# Designing a minibinder for a Haloferacales universal stress protein

The target is a universal stress protein from Haloferacales, possibly just one domain of it.

Target sequence: MSILVPVREDAHSKNTIPLGYDLAKKYDEKLVALHVIPQKEFEEYKKSLTEISEFDDYSFTQEASKAKTIAKQIVEIHLDEFDSTRIETRGRVGDRAEEILLEADELDPRFMVAGGRRKSPVGKALFGSTTQEILLSSENPVVTTMQD

Starting minibinder: DDAIEKLLKEYKPDKPFFIINKNGIVLKVKTPKGEFVELRAKDVSYITIEELIEYMEKLAEEAEEKYLN

The predicted pose of the binder on its target:
Amino acid sequence: MSILVPVREDAHSKNTIPLGYDLAKKYDEKLVALHVIPQKEFEEYKKSLTEISEFDDYSFTQEASKAKTIAKQIVEIHLDEFDSTRIETRGRVGDRAEEILLEADELDPRFMVAGGRRKSPVGKALFGSTTQEILLSSENPVVTTMQD
Amino acid sequence: DDAIEKLLKEYKPDKPFFIINKNGIVLKVKTPKGEFVELRAKDVSYITIEELIEYMEKLAEEAEEKYLN
């Protein structure tokens, strides 16, 4: 089994990545870091390419490979010392929540770790739209924090 | 389910966290005295994110009132 951690360049990754790595160590499992390139960014790129020539399948493969590289970079920013053999990185292109939930179906992770909230226990909490969909739709237990 | 209880037993971070699945919501907090307290909402039903957040905020308010002051 594994610990699935969706990652992106935002404030939540500084908390979710160390938490996910610590869970992976405690269970002697892999941390699977997933980055999703949003479909809007890909569609804009693809639109500019349609004026030249088409390799639609190759374009998706290249973007998924870029997403995997981004996931690796984000993990390396937020972990000081780590066992690289405990880390897997993955990339997808599409709607963030949908692709994360599809990855969870494939992995069947022990836990997912989702981005935290901005508020203390007494304040109103706001989750981003991706975290909201994961919380409502995940078949796997979700760990989230109350603070950034 | 067994994974959740093992996590609650073994994972002791300084920051509060939630665990959420279809059967319930758990909030774990560290008190100012360094003890850990688990607050639970079991047999909850929610269809919308607003309903889920409402359960989470009720647990957070209880933790603040009883244990975090």

All structures and binding changes here are computed predictions, not laboratory measurements.

## Mutant 1: K6E, I19V, E57D

Problem: What happens when the binder takes K6E in helix 1, I19V in strand 1 and E57D in helix 2?

Solution: Predicted affinity is essentially unchanged. E6 keeps contact with target Y27 and adds a salt bridge to R110, V19 settles against target V143, and D57 gains target K124. These contacts bring no net benefit, so the starting design stays.

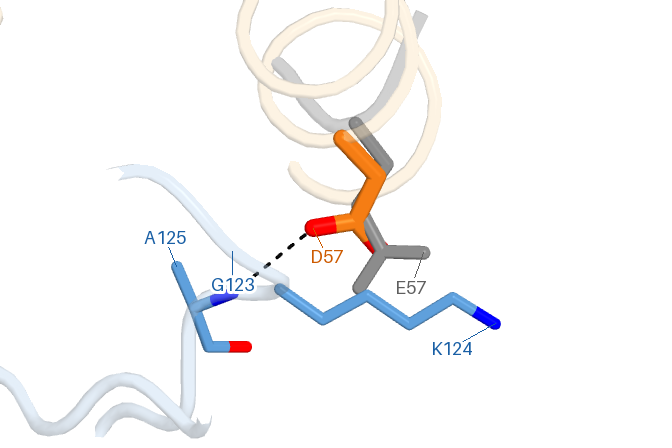
E57D beside target G123, K124 and A125, with the old side chain gray, the new one orange and the target's residues blue. Only one of the repeated predictions is pictured each time, with dashes for its possible hydrogen bonds; the description keeps to bonds found in a majority of the models.

## Mutant 2: V37K

Problem: Does a positive charge in strand 3, V37K, matter?

Solution: The calculation is about indifferent. Neither valine nor lysine holds a contact with the target, which probably explains why. The substitution is not kept.

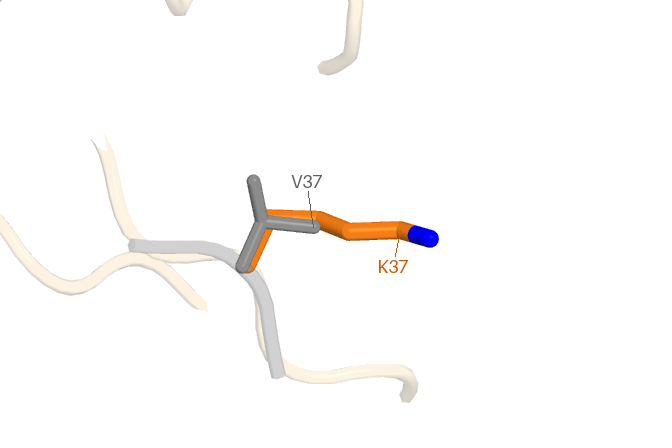
V37K, with no target residue close enough to draw.

## Mutant 3: A3D, I19M, I20Q

Problem: How does A3D in helix 1 fare alongside I19M and I20Q in strand 1?

Solution: The mutant is strongly disfavored, and the model cannot place it reliably. Originally, A3 meets target Y27 and R110, while I20 lies against target L135 and pairs its backbone with V142. Polar glutamine may suit that greasy spot poorly, but no substitution is isolated.

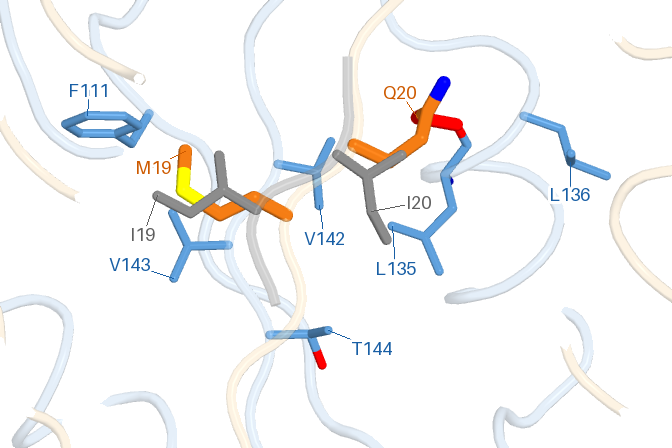
I20Q and I19M near target F111, L135, L136 and V142 to T144.

## Mutant 4: A3V, F18E

Problem: What follows from A3V in helix 1 and F18E in strand 1?

Solution: Predicted affinity is far lower, with no trustworthy binding mode. F18 normally pairs its backbone with target T144 and rests against M146. Replacing its ring with a charge plausibly disrupts this hydrophobic contact, though the bulkier V3 may contribute.

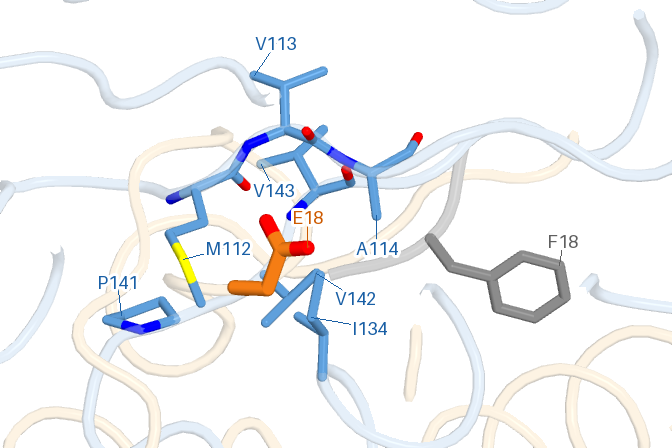
F18E, laid onto the earlier design's pose, near target M112 to A114, I134 and P141 to V143.

## Mutant 5: E57D

Problem: What does E57D in helix 2 do alone?

Solution: It is predicted to stabilize the complex. The shorter acid keeps the hydrogen bond to the backbone of target A125 and adds contact with K124, perhaps fitting this spot more closely. Binder L7 also gains target L23. This becomes the best design so far, suggesting that the other substitutions in mutant 1 masked its benefit.

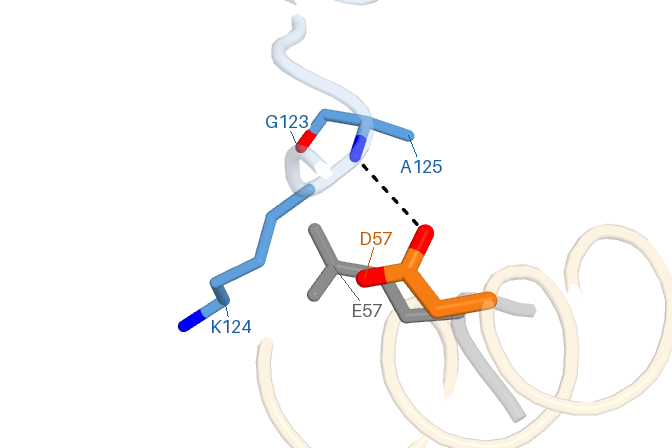
E57D beside target G123, K124 and A125.

## Mutant 6: I19V, A60Y

Problem: How does the design respond to I19V in strand 1 and A60Y in helix 2?

Solution: The modelled interface improves. V19 sits against target V143, which isoleucine only grazes, and Y60 reaches target R118, whose flat charged group can suit an aromatic ring. Binder L7 loses target L23. Credit cannot be divided, and both substitutions join E57D in the best design so far.

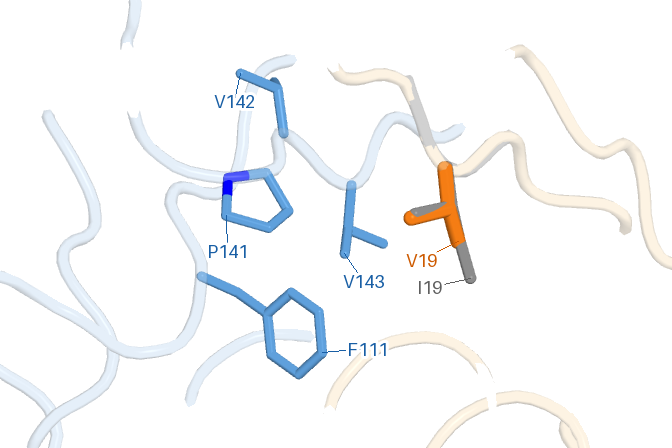
I19V near target F111, P141, V142 and V143.

## Mutant 7: V29F

Problem: Does a larger hydrophobic residue in strand 2, V29F, make a difference?

Solution: Predicted affinity holds about level. Neither side chain engages the target, and new contacts from binder E10 to target K26 and binder Y60 to target M146 bring no clear gain. V29 stays.

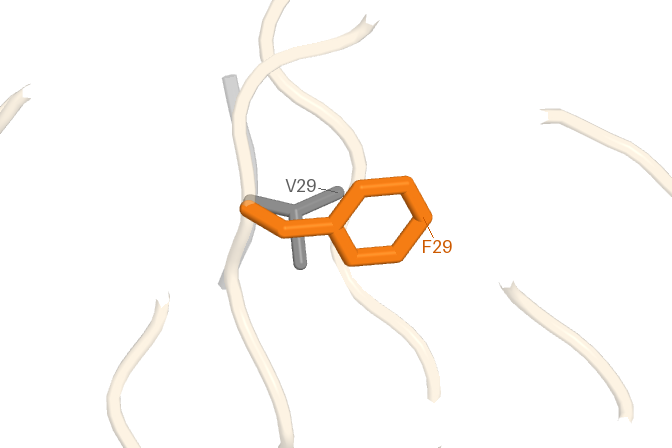
V29F, with no target residue within drawing distance.

## Mutant 8: K6E, I20V, K42E

Problem: What is the effect of K6E in helix 1, I20V in strand 1 and K42E in a loop?

Solution: The calculation disfavors them. E6 retains target Y27, V20 adds target L135, and position 42 stays out of contact. However, binder L7 loses its backbone hydrogen bond to target Y27, and binder I49 leaves target L135 and L136. These losses may outweigh the gains.

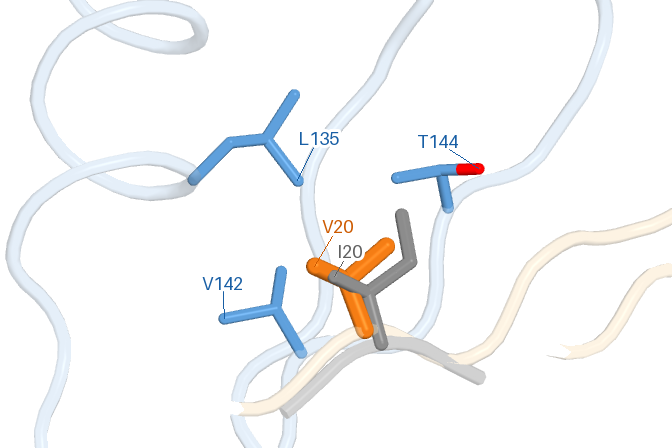
I20V beside target L135, V142 and T144.

## Mutant 9: Y11V

Problem: What happens with Y11V, in the loop after helix 1?

Solution: The modelled interface deteriorates. Tyrosine lies across target D22 and L23, whereas valine meets only K26. Binder L7 picks up target L23, but binder I49 loses target L136. The large ring probably covers this target helix better, and it stays.

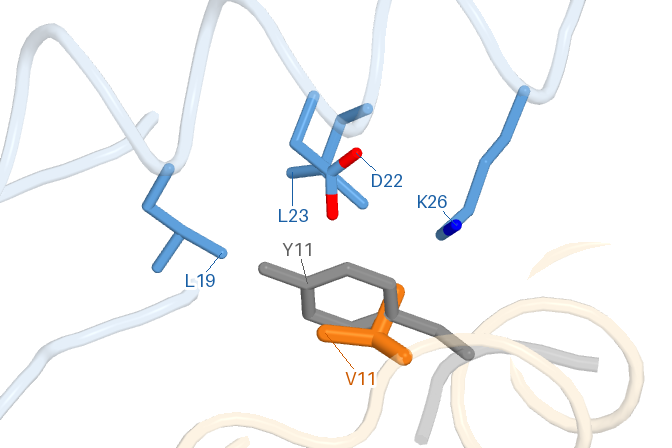
Y11V near target L19, D22, L23 and K26.

## Mutant 10: I20V

Problem: How does I20V in strand 1 fare by itself?

Solution: Predicted affinity is lower. Valine preserves the backbone pairing with target V142 and even adds contact with L135, so the contacts do not explain the decline. This substitution may account for some of the loss in mutant 8, and it is not kept here.

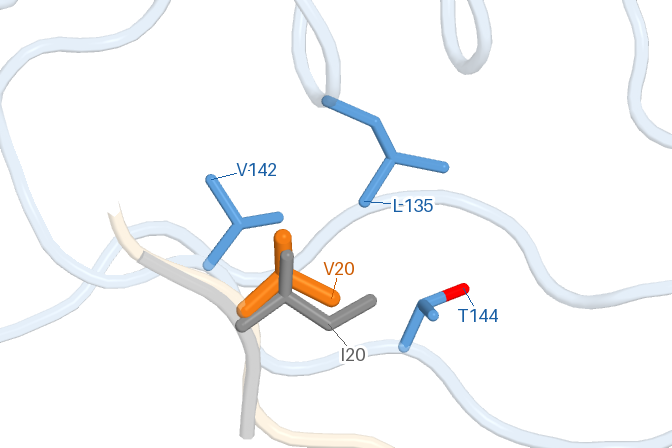
I20V beside target L135, V142 and T144.

## Mutant 11: E10D

Problem: What does shortening an acid in helix 1, E10D, do?

Solution: The calculation shows no real preference. The backbone hydrogen bond between binder E10 and target K26 gives way to a glancing contact, suggesting that it contributes little. E10 remains.

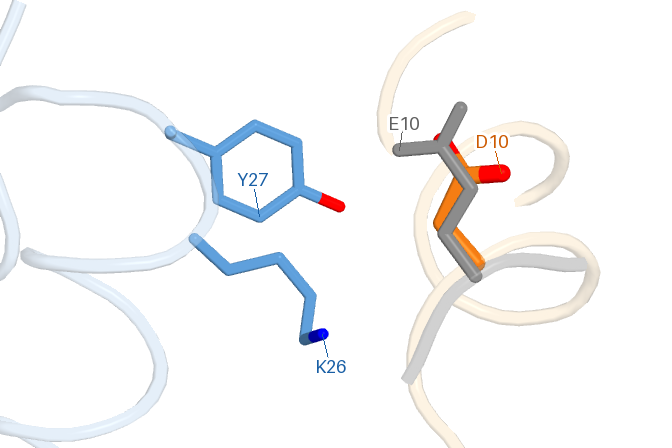
E10D near target K26 and Y27.

## Mutant 12: I4L, Y60A

Problem: What results from I4L in helix 1 with Y60A in helix 2?

Solution: The pair is predicted to destabilize the complex severely. I4 rests against target P141, but leucine, branched differently, loses that contact and merely brushes F111. A60 gives up most of the contact with target R118. Either loss, or both, could be responsible.

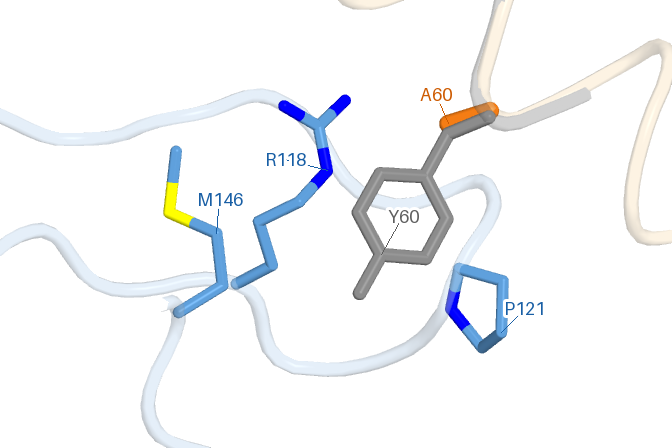
Y60A near target R118, P121 and M146.

## Mutant 13: L7Y, F17Y, E64R

Problem: How do L7Y in helix 1, F17Y in strand 1 and E64R in helix 2 fare together?

Solution: Predicted affinity falls sharply. L7 nestles against target Y27 and F111, whereas Y7 holds no lasting contact, and binder I4 leaves target P141. R64 forfeits the salt bridge to target R118, while Y17 gains target T145. Tyrosine may be too large at position 7, though its effect is not isolated.

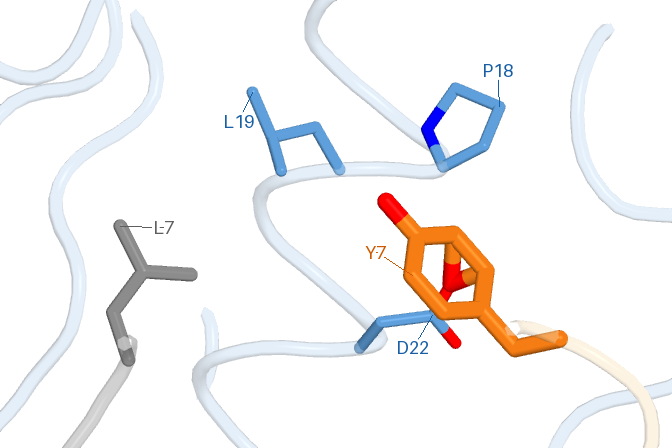
L7Y near target P18, L19 and D22, with the old binder laid onto the new pose.

## Mutant 14: L7F, K15V, V19K

Problem: What about L7F in helix 1, K15V in a loop and V19K in strand 1?

Solution: The calculation strongly disfavors the mutant and finds no dependable placement. An aromatic ring again replaces the leucine beside target Y27 and F111, and a charge replaces the valine against target V143. Both are plausible causes, while K15 only skims target N15 to begin with.

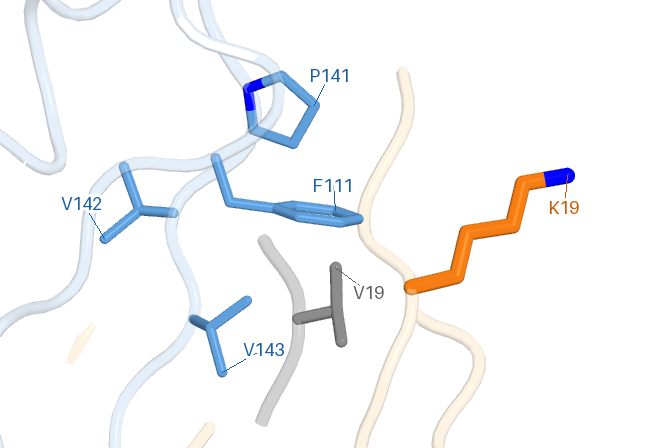
V19K, laid onto the earlier design's pose, near target F111 and P141 to V143.

## Mutant 15: I20Y, T48Q, E64A

Problem: What comes of I20Y in strand 1, T48Q in a loop and E64A in helix 2?

Solution: The modelled interface deteriorates greatly. Y20 keeps the backbone pairing, presses against target L135 and V142, and hydrogen-bonds to the L135 backbone. Position 48 still only grazes target L136, and A64 loses the salt bridge to target R118. Crowding by tyrosine is one possibility, but the contacts do not settle it.

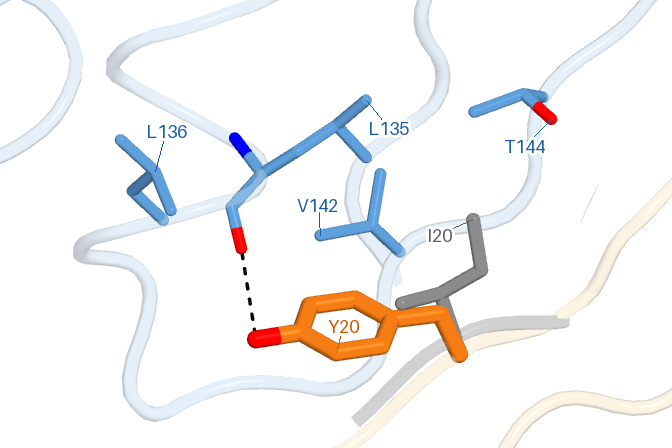
I20Y beside target L135, L136, V142 and T144.

## Mutant 16: P16G, I53W, E64K

Problem: How does the design respond to P16G in a loop, plus I53W and E64K in helix 2?

Solution: Predicted affinity is lower. W53 trades target F127 for K124, A125 and L126. Binder D57 exchanges target K124 and A125 for a salt bridge to R117, perhaps displaced by the large ring. Binder Y60 and K64 both lack the earlier contact with target R118, while G16 remains peripheral but may loosen its loop.

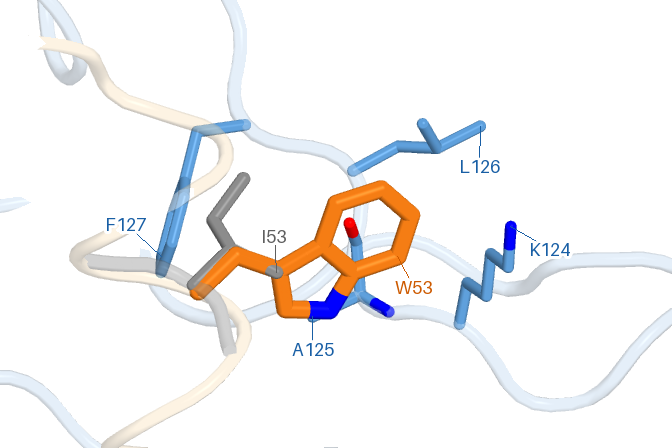
I53W near target K124, A125, L126 and F127.

## Mutant 17: D57N

Problem: What does swapping an acid for its amide in helix 2, D57N, do?

Solution: It is predicted to destabilize the complex. Asparagine retains both the contact with target K124 and the hydrogen bond to the A125 backbone. The missing negative charge is the likely cause, given the basic target residues nearby. D57 stays.

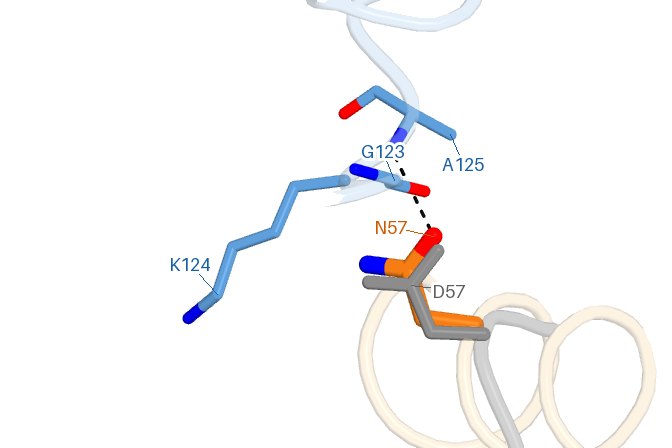
D57N beside target G123, K124 and A125.

## Mutant 18: P16L, Y46V

Problem: What happens with the loop substitutions P16L and Y46V?

Solution: They are heavily disfavored by the calculation. L16 gains target M146, but V46 largely loses the tyrosine's contact with target L136. The salt bridge to target R118 passes from binder E64 to D57. Lost hydrophobic cover or the loss of proline's rigidity could explain the result.

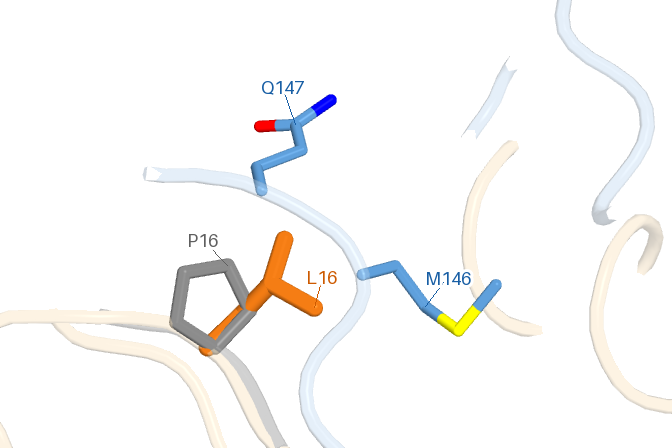
P16L near target M146 and Q147.

## Mutant 19: I20V, G24V, Y60A

Problem: What is the effect of I20V in strand 1, G24V in strand 2 and Y60A in helix 2?

Solution: Predicted affinity is higher, and all three are kept. V20 adds target L135, A60 meets target M146 instead of R118, and binder F18 gains target T144, although binder E64 loses its salt bridge. V24 makes no sustained target contact. Since I20V alone is disfavored, the gain seems to depend on its companions. Valine suits strands better than glycine and might steady the binder's sheet, but that is untested.

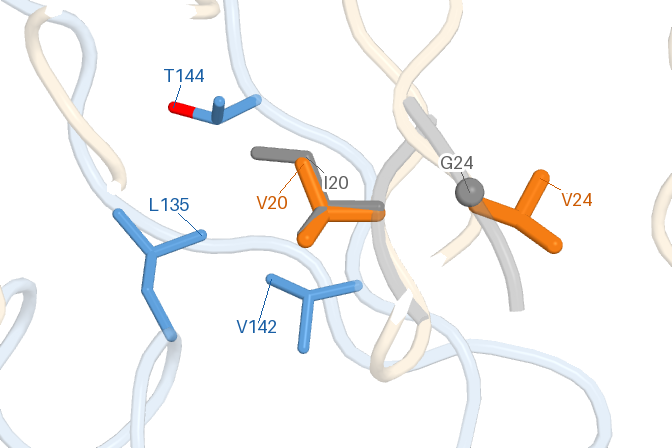
I20V and G24V, with target L135, V142 and T144.

## The final design

Mutant 19 is the best overall. It carries I19V, I20V, G24V and E57D, with position 60 back to alanine. Its interface is modelled with confidence, and its predicted affinity is far higher than the starting design's.

Final sequence: DDAIEKLLKEYKPDKPFFVVNKNVIVLKVKTPKGEFVELRAKDVSYITIEELIEYMDKLAEEAEEKYLN

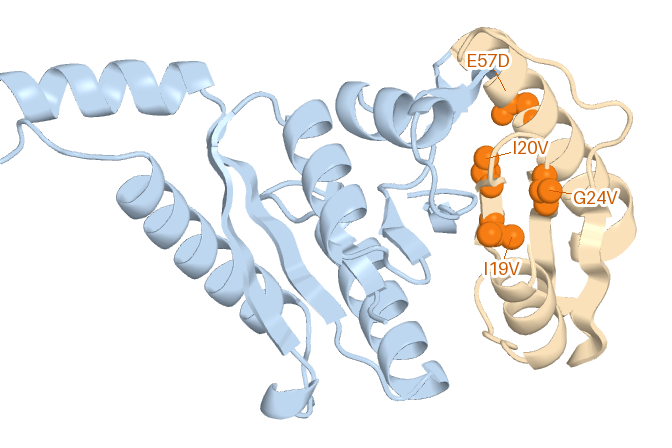
The final complex, with the target pale blue, the binder pale orange and side chains that differ from the start as orange spheres.

## What the target wants

The predictions favor a hydrophobic binder strand paired with the target's strand: binder F18 with target T144, and binder V20 with target V142. An aromatic residue at 18, valine at 19 and valine or isoleucine at 20 fit, with the choice at 20 depending on context. Mutants with charged, polar or bulkier replacements at these positions fare very poorly, though always alongside other substitutions.

On one flank, the calculation favors aliphatic binder I4 against target P141, binder L7 against target Y27 and F111, and the ring of binder Y11 across target L19, D22, L23 and K26. On the other, binder Y46 and L52 cover target L136 and L135, while binder I53 and M56 cover target F127. Binder position 57 is best served by aspartate, which in the final model bonds to the target's A125 backbone and forms a salt bridge with R117.

The predictions argue against shrinking binder Y11 or neutralizing D57 and, less directly, against aromatic residues at 7 or 53, leucine at 4 and valine at 46. Above all, they favor preserving the strand pairing and its hydrophobic flanks over simply adding contacts.